# Nanobody variants against a Sphingomonas MPN domain-containing protein

The target was an MPN domain-containing protein from *Sphingomonas*.

Target sequence, possibly a single domain of the protein: MIDPLMIGLFAPISRAATEVAAFAYLDAGGRLLALRHVPSGEALRVEVPIRTIAGDALAFGADLVVMAHNHPSGDAEPSRDDLMATRRIATALEALGIRLVDHLVLAGDAVTSLRARGLI

Starting nanobody, numbered sequentially rather than by an antibody scheme: DVQLVESGGGSVQAGGSLRLSCAASGKTSSIKVIGWFRQAPGKEREGVAAGGWDGGSTYYADSVKGRFTVSLDNAENTVYLQMNSLKPEDTALYYCAALKSIILGVGDPTLYEYWGQGTQVTVSS

Predicted structure:
């Protein structure tokens, strides 16, 4: 389970009016190296720019990644598209020796961890 | 840089309470996380609790959940650990520690940069 302090990094996107995603890039010890946001309308779609995510991870020297996105609807249940995008991102990162630790779905105060649900 | 001084340790009977203080000085604006750790004789230092310097998010080890509470006094640059329902196994030297960044695994003492000197807590049965 991701620590509450790590979850708190993503609080700014939880109230966004549209879907946005954020990626925390971490070193092997779990220390935050960078936090990046993906602009509205590009988050977790089939065409999410995996090259950008992987490129950022390599540029920052990340060993671990935690991602999050919000649901403006207030429903923290992950969609099928969320699951597909997550698996594609995780597969690409793993091929580079980088682990996607978790994906958090934020809806107001609700948080769903895909890792805790066994979905990644 | 950052200096941390613990206080509030002492001896108490099982079931009692103590409140530890961690006073921070120096470049305190750079602090992101304060963690509380403890080390009993013959054991490794272990994470007890942690809080964001902003006062929002908190972390607790399973062994202390519901009994210990972290709080921040921004005006005093001081973090508190309120310890209730104390047990003999809580006997240890308690430390506060600081990080300038958020980390995954906030209970891991090997990742913390700044440490206090420690304050002894003894709980008798």
């Amino acid at each position: 389970m991701i620590d509450p302090l790590m979850i708190g990094l993503f609080a700014p996107i939880s109230r966004a009016a549209t879907e946005v995603a954020a990626f925390a890039y971490l070193d092997a010890g779990g220390r935050l190296l960078a936090l990046r946001h993906v602009p509205s309308g590009e988050a977790l779609r089939v065409e999410v720019p995996i090259r950008t995510i992987a490129g950022d991870a390599l540029a920052f020297g990340a060993d671990l990644v935690v991602m999050a996105h919000n649901h403006p609807s207030g429903d923290a249940e992950p969609s099928r598209d969320d699951l597909m995008a997550t698996r594609r991102i995780a597969t690409a990162l793993e091929a580079l020796g980088i682990r996607l630790v978790d994906h958090l779905v934020l809806a107001g105060d609700a948080v769903t961890s895909l890792r805790a649900r066994g979905l990644i | 840089d950052v200096q941390l001084v613990e206080s509030g340790g002492g001896s108490v009977q099982a079931g009692g309470s103590l409140r530890l203080s961690c006073a921070a000085s120096g470049k305190t604006s750079s602090i992101k996380v304060i963690g509380w750790f403890r080390q009993a004789p013959g054991k490794e230092r272990e994470g007890v609790a942690a809080g964001g310097w902003d006062g929002g998010s908190t972390y607790y080890a399973d062994s202390v959940k519901g009994r210990f509470t972290v709080s921040l006094d921004n005006a005093e640059n001081t973090v508190y650990l309120q310890m209730n329902s104390l047990k003999p196994e809580d006997t240890a030297l308690y430390y506060c520690a600081a990080l300038k960044s958020i980390i995954l695994g906030v209970g891991d003492p090997t990742l913390y940069e700044y440490w206090g000197q420690g304050t002894q807590v003894t709980v008798s049965s």

However plausible they seem, all structures and binding outcomes here were computed, not measured.

## 1. Ser57Ala

With Ser57Ala in CDR2, the binder was predicted to bind worse than the starting design, which remained the incumbent. Serine had donated a hydrogen bond to the backbone of target Pro4 and rested against target Leu5. Alanine lacks the hydroxyl, so losing that bond was a plausible cause, although the variant could not be placed reliably on the target.

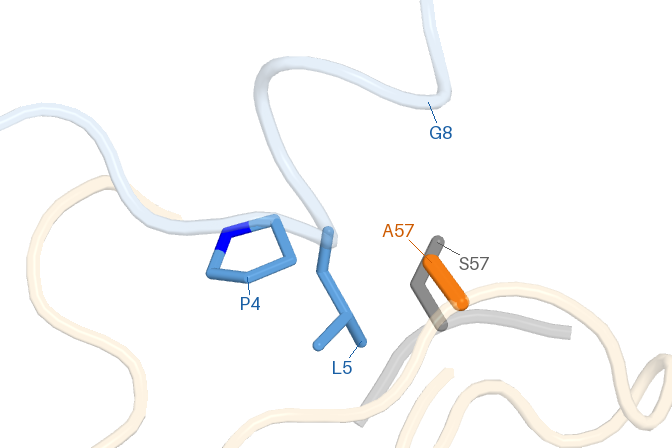
Ser57Ala is shown with the old side chain in gray, the new one in orange, and target Pro4, Leu5 and Gly8 in blue. Dashes in these pictures mark polar contacts in a single prediction; the text counts only contacts that most of the models share.

## 2. Glu113Asp

In the model, Glu113Asp in CDR3 appeared to leave the nanobody worse at binding. Glutamate had formed a salt bridge with target Arg31. Aspartate keeps the negative charge but is one methylene shorter, so it may have reached the arginine less easily. No dependable structure was available to confirm this.

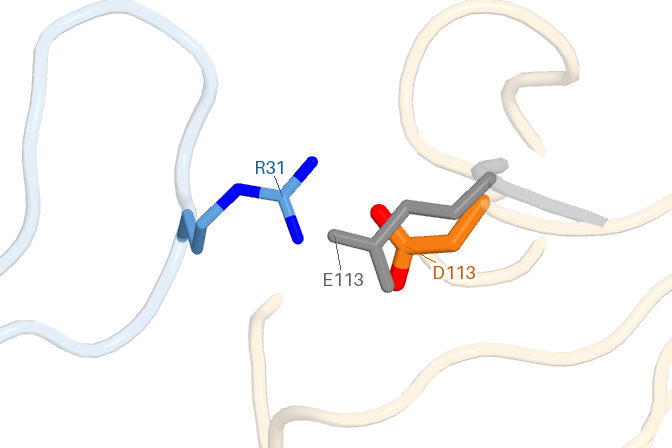
Glu113Asp is shown beside target Arg31, with the variant laid onto the earlier design's pose.

## 3. Ile102Lys

The computed affinity of the CDR3 variant Ile102Lys declined relative to the incumbent. Isoleucine had packed against target Met6 and Leu9, while its backbone hydrogen-bonded to that of target Leu32. The lysine's position was uncertain, but a charged group would probably have been costly to bury among these nonpolar side chains.

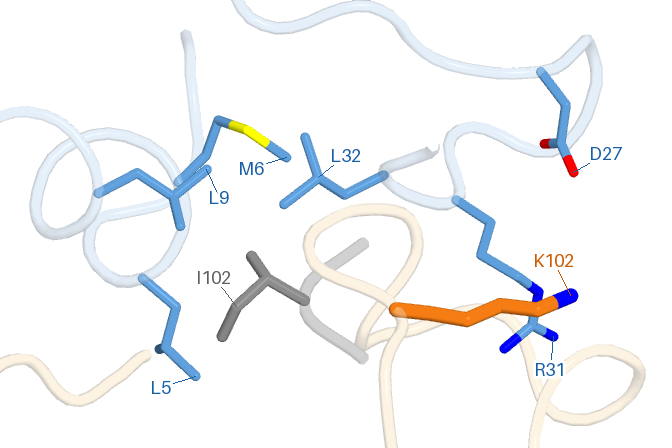
Ile102Lys is superimposed on the earlier pose, among target Leu5, Met6, Leu9, Asp27, Arg31 and Leu32.

## 4. Ser57Gly

As for Ser57Gly, the binder ended up with weaker predicted binding and no well-defined placement. Glycine offers neither a hydroxyl for the backbone of target Pro4 nor a side chain for target Leu5. Together with the alanine result, this suggested that smallness alone did not reproduce what serine supplied.

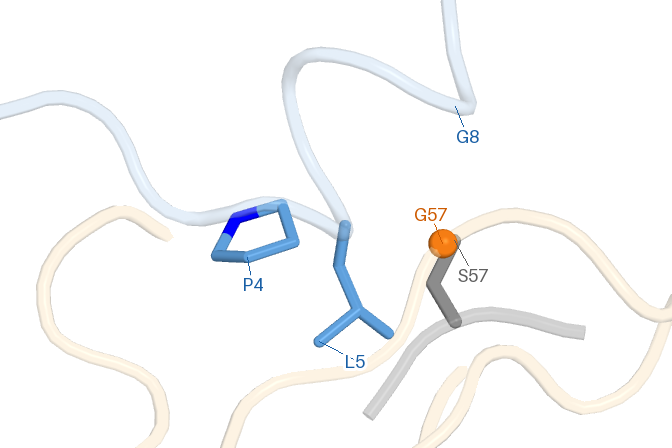
Ser57Gly is shown with target Pro4, Leu5 and Gly8.

## 5. Ile103Val

In the model, Ile103Val in CDR3 left the nanobody far better at binding, and this variant became the incumbent. Isoleucine had lain against target Gly30 and Arg31, whereas valine packed only against Arg31. Both residues are beta-branched and suit an extended backbone. The smaller one may have let its neighbours, binder Ile102 and Leu104, settle into their backbone hydrogen bonds with the target, but the contacts alone did not explain so large a gain.

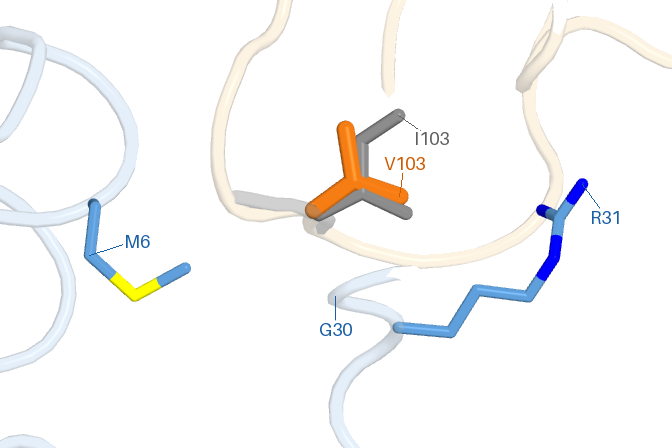
Ile103Val is shown with target Met6, Gly30 and Arg31.

## 6. Tyr59Asp

The predicted affinity of the CDR2 variant Tyr59Asp fell far below that of the new incumbent. Tyrosine had packed against target Pro4, a common pairing of aromatic and proline rings. The variant gave no trustworthy complex, but a short, charged aspartate was probably a poor substitute for that broad packing surface, especially near the acidic target Asp3.

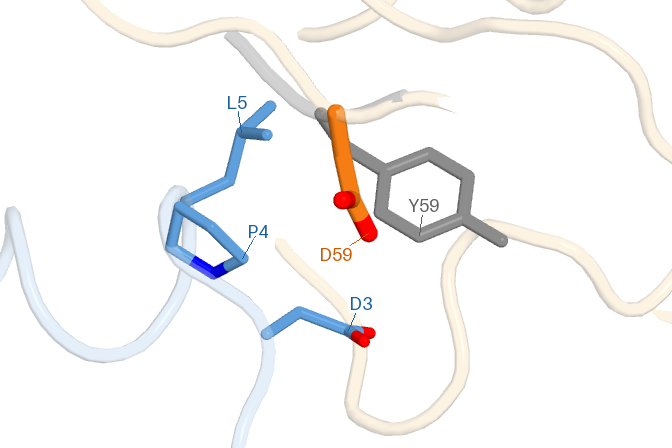
Tyr59Asp is shown with target Asp3, Pro4 and Leu5.

## 7. Ser101Thr

With Ser101Thr in CDR3, the binder was predicted to bind better, and the change was carried forward. Serine had hydrogen-bonded to target Arg31 in the starting design but only grazed it in the incumbent. Threonine packed against Arg31 and formed a hydrogen bond to the backbone of target Leu32. Its extra methyl group plausibly added contact surface while holding the hydroxyl in a useful orientation.

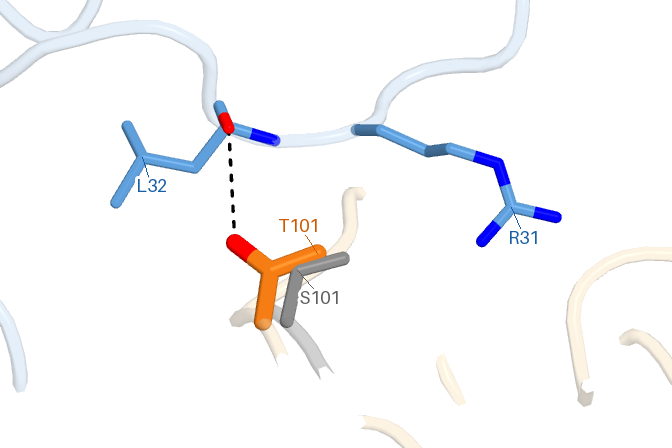
Ser101Thr is shown with target Arg31 and Leu32.

## 8. Thr58Phe

In the model, Thr58Phe in CDR2 appeared to make binding far worse. Threonine had only brushed target Pro4 and Leu5, and phenylalanine merely brushed Pro4.

The larger differences lay elsewhere. Binder Ser57 lost its packing against target Leu5, and binder Thr101 lost its hydrogen bond to target Leu32. Binder Ile102 exchanged target Met6 for Leu5, while binder Leu104 gained contact with target Asp3. The bulky ring thus seemed to have shifted the interface as far away as CDR3.

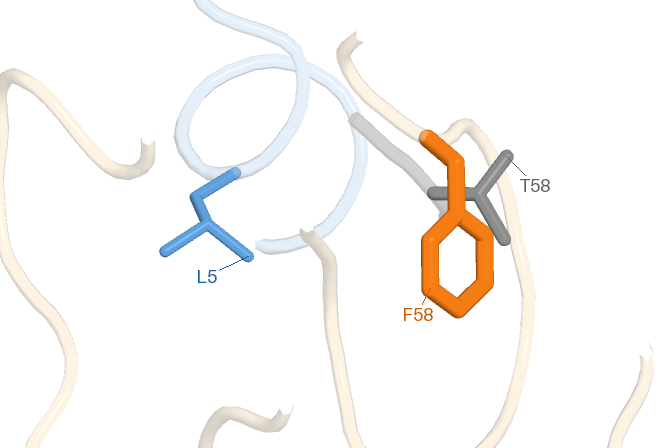
Thr58Phe is shown with target Leu5.

## 9. Leu111Ile

The computed affinity of the CDR3 variant Leu111Ile declined sharply. Leucine had engaged target Arg31 through a backbone hydrogen bond, which isoleucine could in principle also make, so that contact did not explain the loss. Moving the branch closer to the main chain may have disturbed the loop, but the variant's structure was too uncertain to tell.

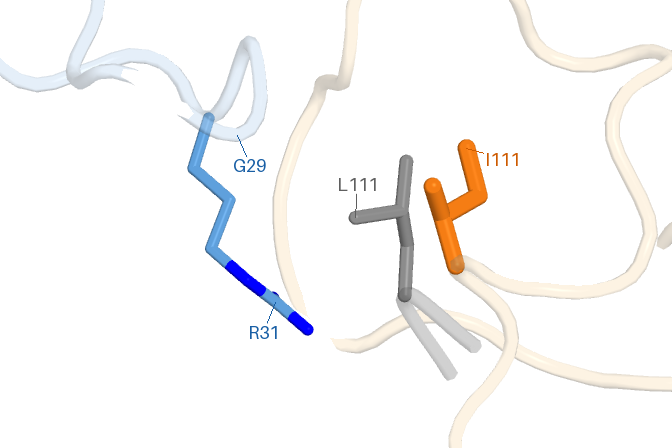
Leu111Ile is shown with target Gly29 and Arg31.

## 10. Val33Met and Thr58Val

With Val33Met in CDR1 and Thr58Val in CDR2, predicted binding ended up far worse. Val33 had packed against target Leu5, and Thr58 had lightly touched target Pro4 and Leu5. The longer methionine might have crowded Leu5, or CDR2 might have missed the threonine hydroxyl. No reliable arrangement emerged, and neither change was tested alone.

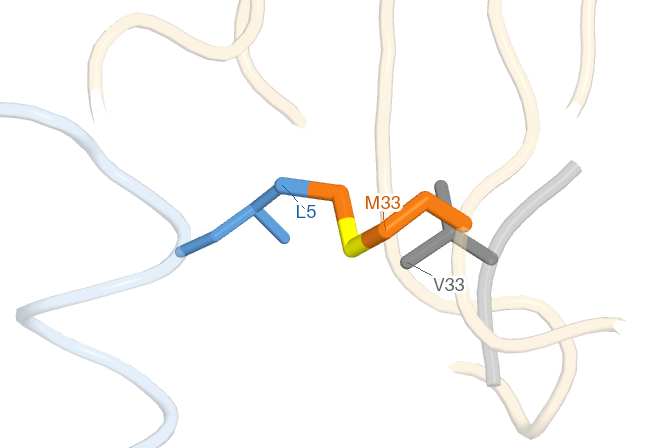
Val33Met is shown with target Leu5.

## 11. Tyr59Leu and Leu99Tyr

In the model, Tyr59Leu in CDR2 and Leu99Tyr in CDR3 left the nanobody far worse at binding, with no settled position on the target. In this incumbent, Tyr59 had only skimmed target Asp3, Pro4 and Leu5, and Leu99 had been in marginal contact with target Arg31. Such light contacts did not account for the loss, which could have come from either change or both.

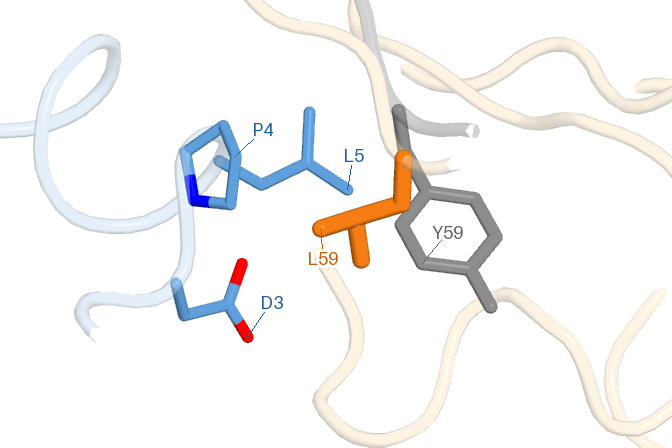
Tyr59Leu is shown with target Asp3, Pro4 and Leu5.

## 12. Ser57Arg and Tyr112Ile

The variant combining Ser57Arg and Tyr112Ile had far lower predicted affinity than the incumbent. Ser57 had rested against target Leu5, while Tyr112 in CDR3 had made no consistent target contact. The new contacts could not be established. A long, charged arginine may have fitted poorly beside Leu5, or the tyrosine may have been supporting the binder's own loop.

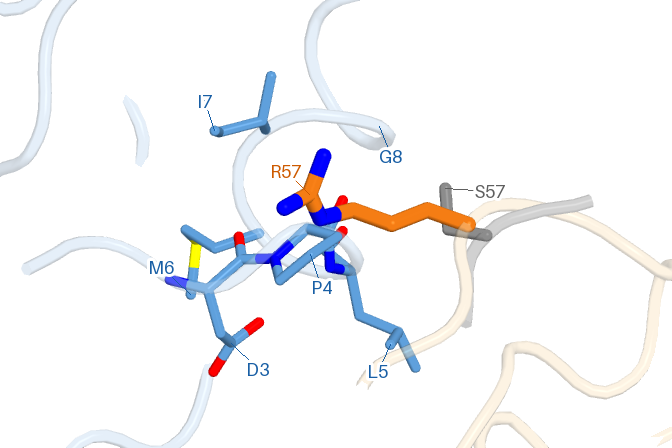
Ser57Arg is overlaid on the earlier pose, with target Asp3, Pro4, Leu5, Met6, Ile7 and Gly8.

## 13. Gly52Ala and Val106Ser

With Gly52Ala in CDR2 and Val106Ser in CDR3, the binder was predicted to bind better, and both changes entered the incumbent. Alanine, like glycine, only grazed target Leu5. Serine kept the backbone hydrogen bond from position 106 to target Asp3 and replaced valine's packing there with a side-chain hydrogen bond.

Nearby, binder Leu104 gained packing against target Ile2 but lost it against target Val101, and binder Gly105 lost its backbone hydrogen bond to Asp3. A hydroxyl suits a carboxylate better than a nonpolar group does, which offered a possible explanation, but the gain could be assigned only to the pair.

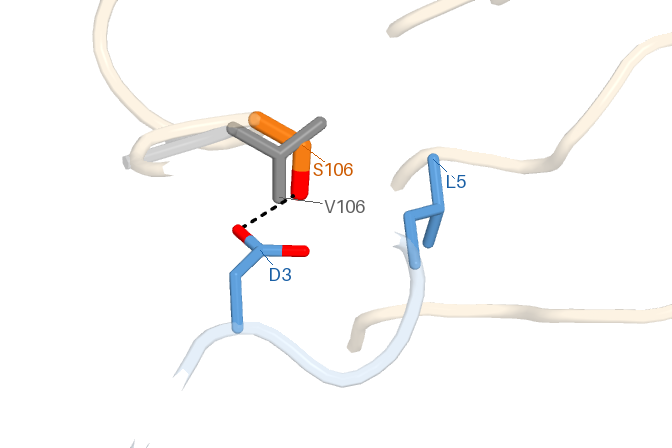
Val106Ser is shown with target Asp3 and Leu5.

## 14. Ile102Gly and Leu111Lys

In the model, the CDR3 changes Ile102Gly and Leu111Lys appeared to weaken binding greatly. Ile102 had packed against target Met6 and Leu32 and paired with the Leu32 backbone, while the Leu111 backbone had hydrogen-bonded to target Arg31. Glycine removed a nonpolar side chain, and lysine introduced a positive charge that might have repelled the arginine. Either could have hurt, and the complex was too poorly defined to say more.

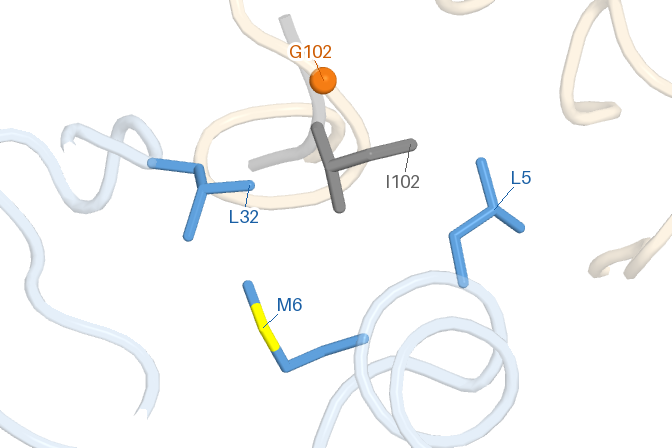
Ile102Gly is laid onto the earlier pose, with target Leu5, Met6 and Leu32.

## 15. Ser57Gly and Ile102Tyr

The computed affinity of the variant carrying Ser57Gly and Ile102Tyr declined relative to the incumbent. Glycine retained only a faint contact with target Leu5, and binder Tyr59 stopped packing against target Pro4. Tyr102 kept the packing and backbone hydrogen bond with target Leu32 but lay against target Leu9 instead of Met6. Because Ser57Gly alone had been unfavorable in an earlier background, the tyrosine was not necessarily at fault.

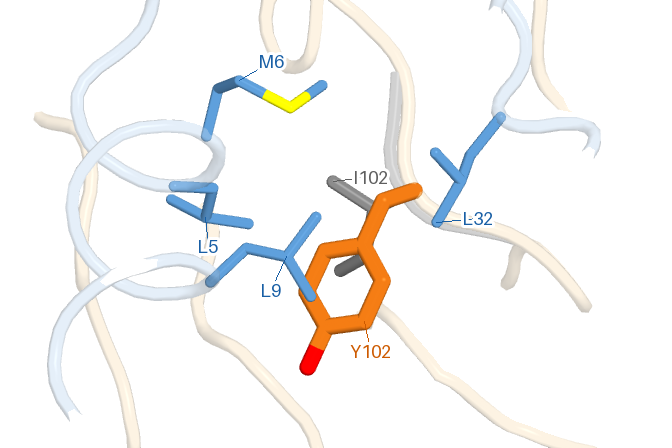
Ile102Tyr is shown with target Leu5, Met6, Leu9 and Leu32.

## 16. Tyr59Met and Gly105Asn

With Tyr59Met in CDR2 and Gly105Asn in CDR3, predicted binding ended up better, and both changes were kept. Methionine packed against target Pro4 as tyrosine had, while asparagine, like glycine, scarcely touched target Asp3. Elsewhere, binder Ala52 now packed against target Leu5, and binder Leu104 regained target Val101. The pair may have allowed a closer fit, though their separate contributions remained unknown.

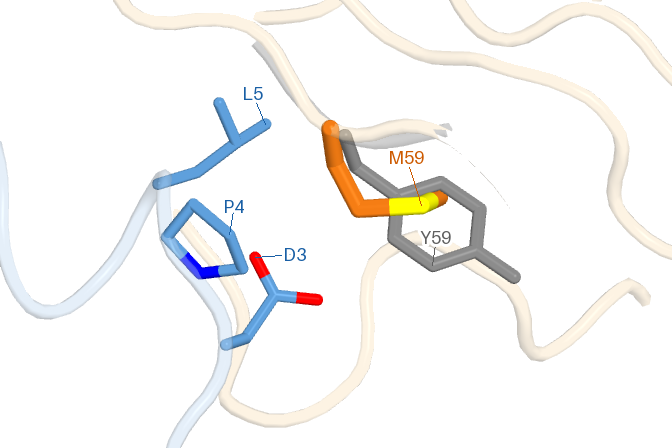
Tyr59Met is shown with target Asp3, Pro4 and Leu5.

## The resulting design and the target's preferences

Variant 16 was the best overall, with far better predicted binding than the start and a confidently modelled interface. It carried Gly52Ala, Tyr59Met, Ser101Thr, Ile103Val, Gly105Asn and Val106Ser.

Final sequence: DVQLVESGGGSVQAGGSLRLSCAASGKTSSIKVIGWFRQAPGKEREGVAAGAWDGGSTMYADSVKGRFTVSLDNAENTVYLQMNSLKPEDTALYYCAALKTIVLNSGDPTLYEYWGQGTQVTVSS

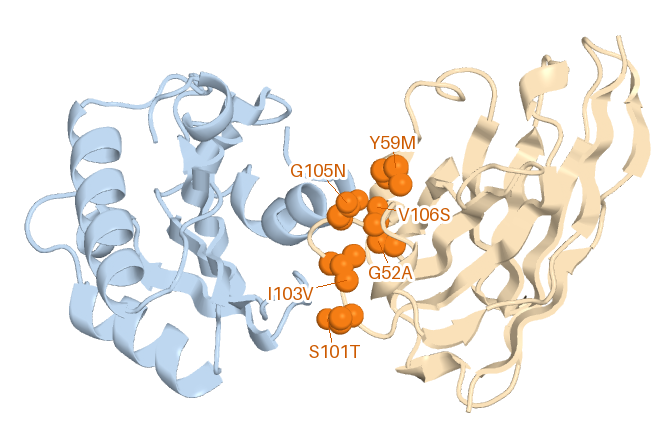
The whole final complex is shown with the target in pale blue, the binder in pale orange, and side chains that differ from the start as orange spheres.

The predictions favored a CDR3 running along the target loop from Gly29 to Leu32, with the backbones of binder Ile102, Leu104 and Leu111 hydrogen-bonded to target Leu32, Gly30 and Arg31, respectively. Nonpolar side chains accompanied this pairing: binder Ile102 covered target Met6 and Leu32, and binder Leu104 lay among target Ile2, Met6, Leu26, Gly30 and Val101. The clearest preferences were for compact, beta-branched residues beside target Arg31, namely valine at binder position 103 and threonine, with its hydroxyl, at 101.

At the target's N-terminal helix, the favored design placed small residues, binder Val33, Ala52 and Ser57, against target Leu5. Methionine or tyrosine at binder position 59 covered target Pro4, and serine at 106 offered a hydroxyl to target Asp3. Support for Ala52, Met59, Asn105 and Ser106 came only from paired changes.

Within the binder, the predictions argued against lysine at 102, aspartate at 59, a bulky ring at 58, and trimming Ser57 to alanine or glycine. Even conservative changes near target Arg31 could be costly: leucine was strongly preferred to isoleucine at 111, and glutamate was preferred to the shorter aspartate at 113.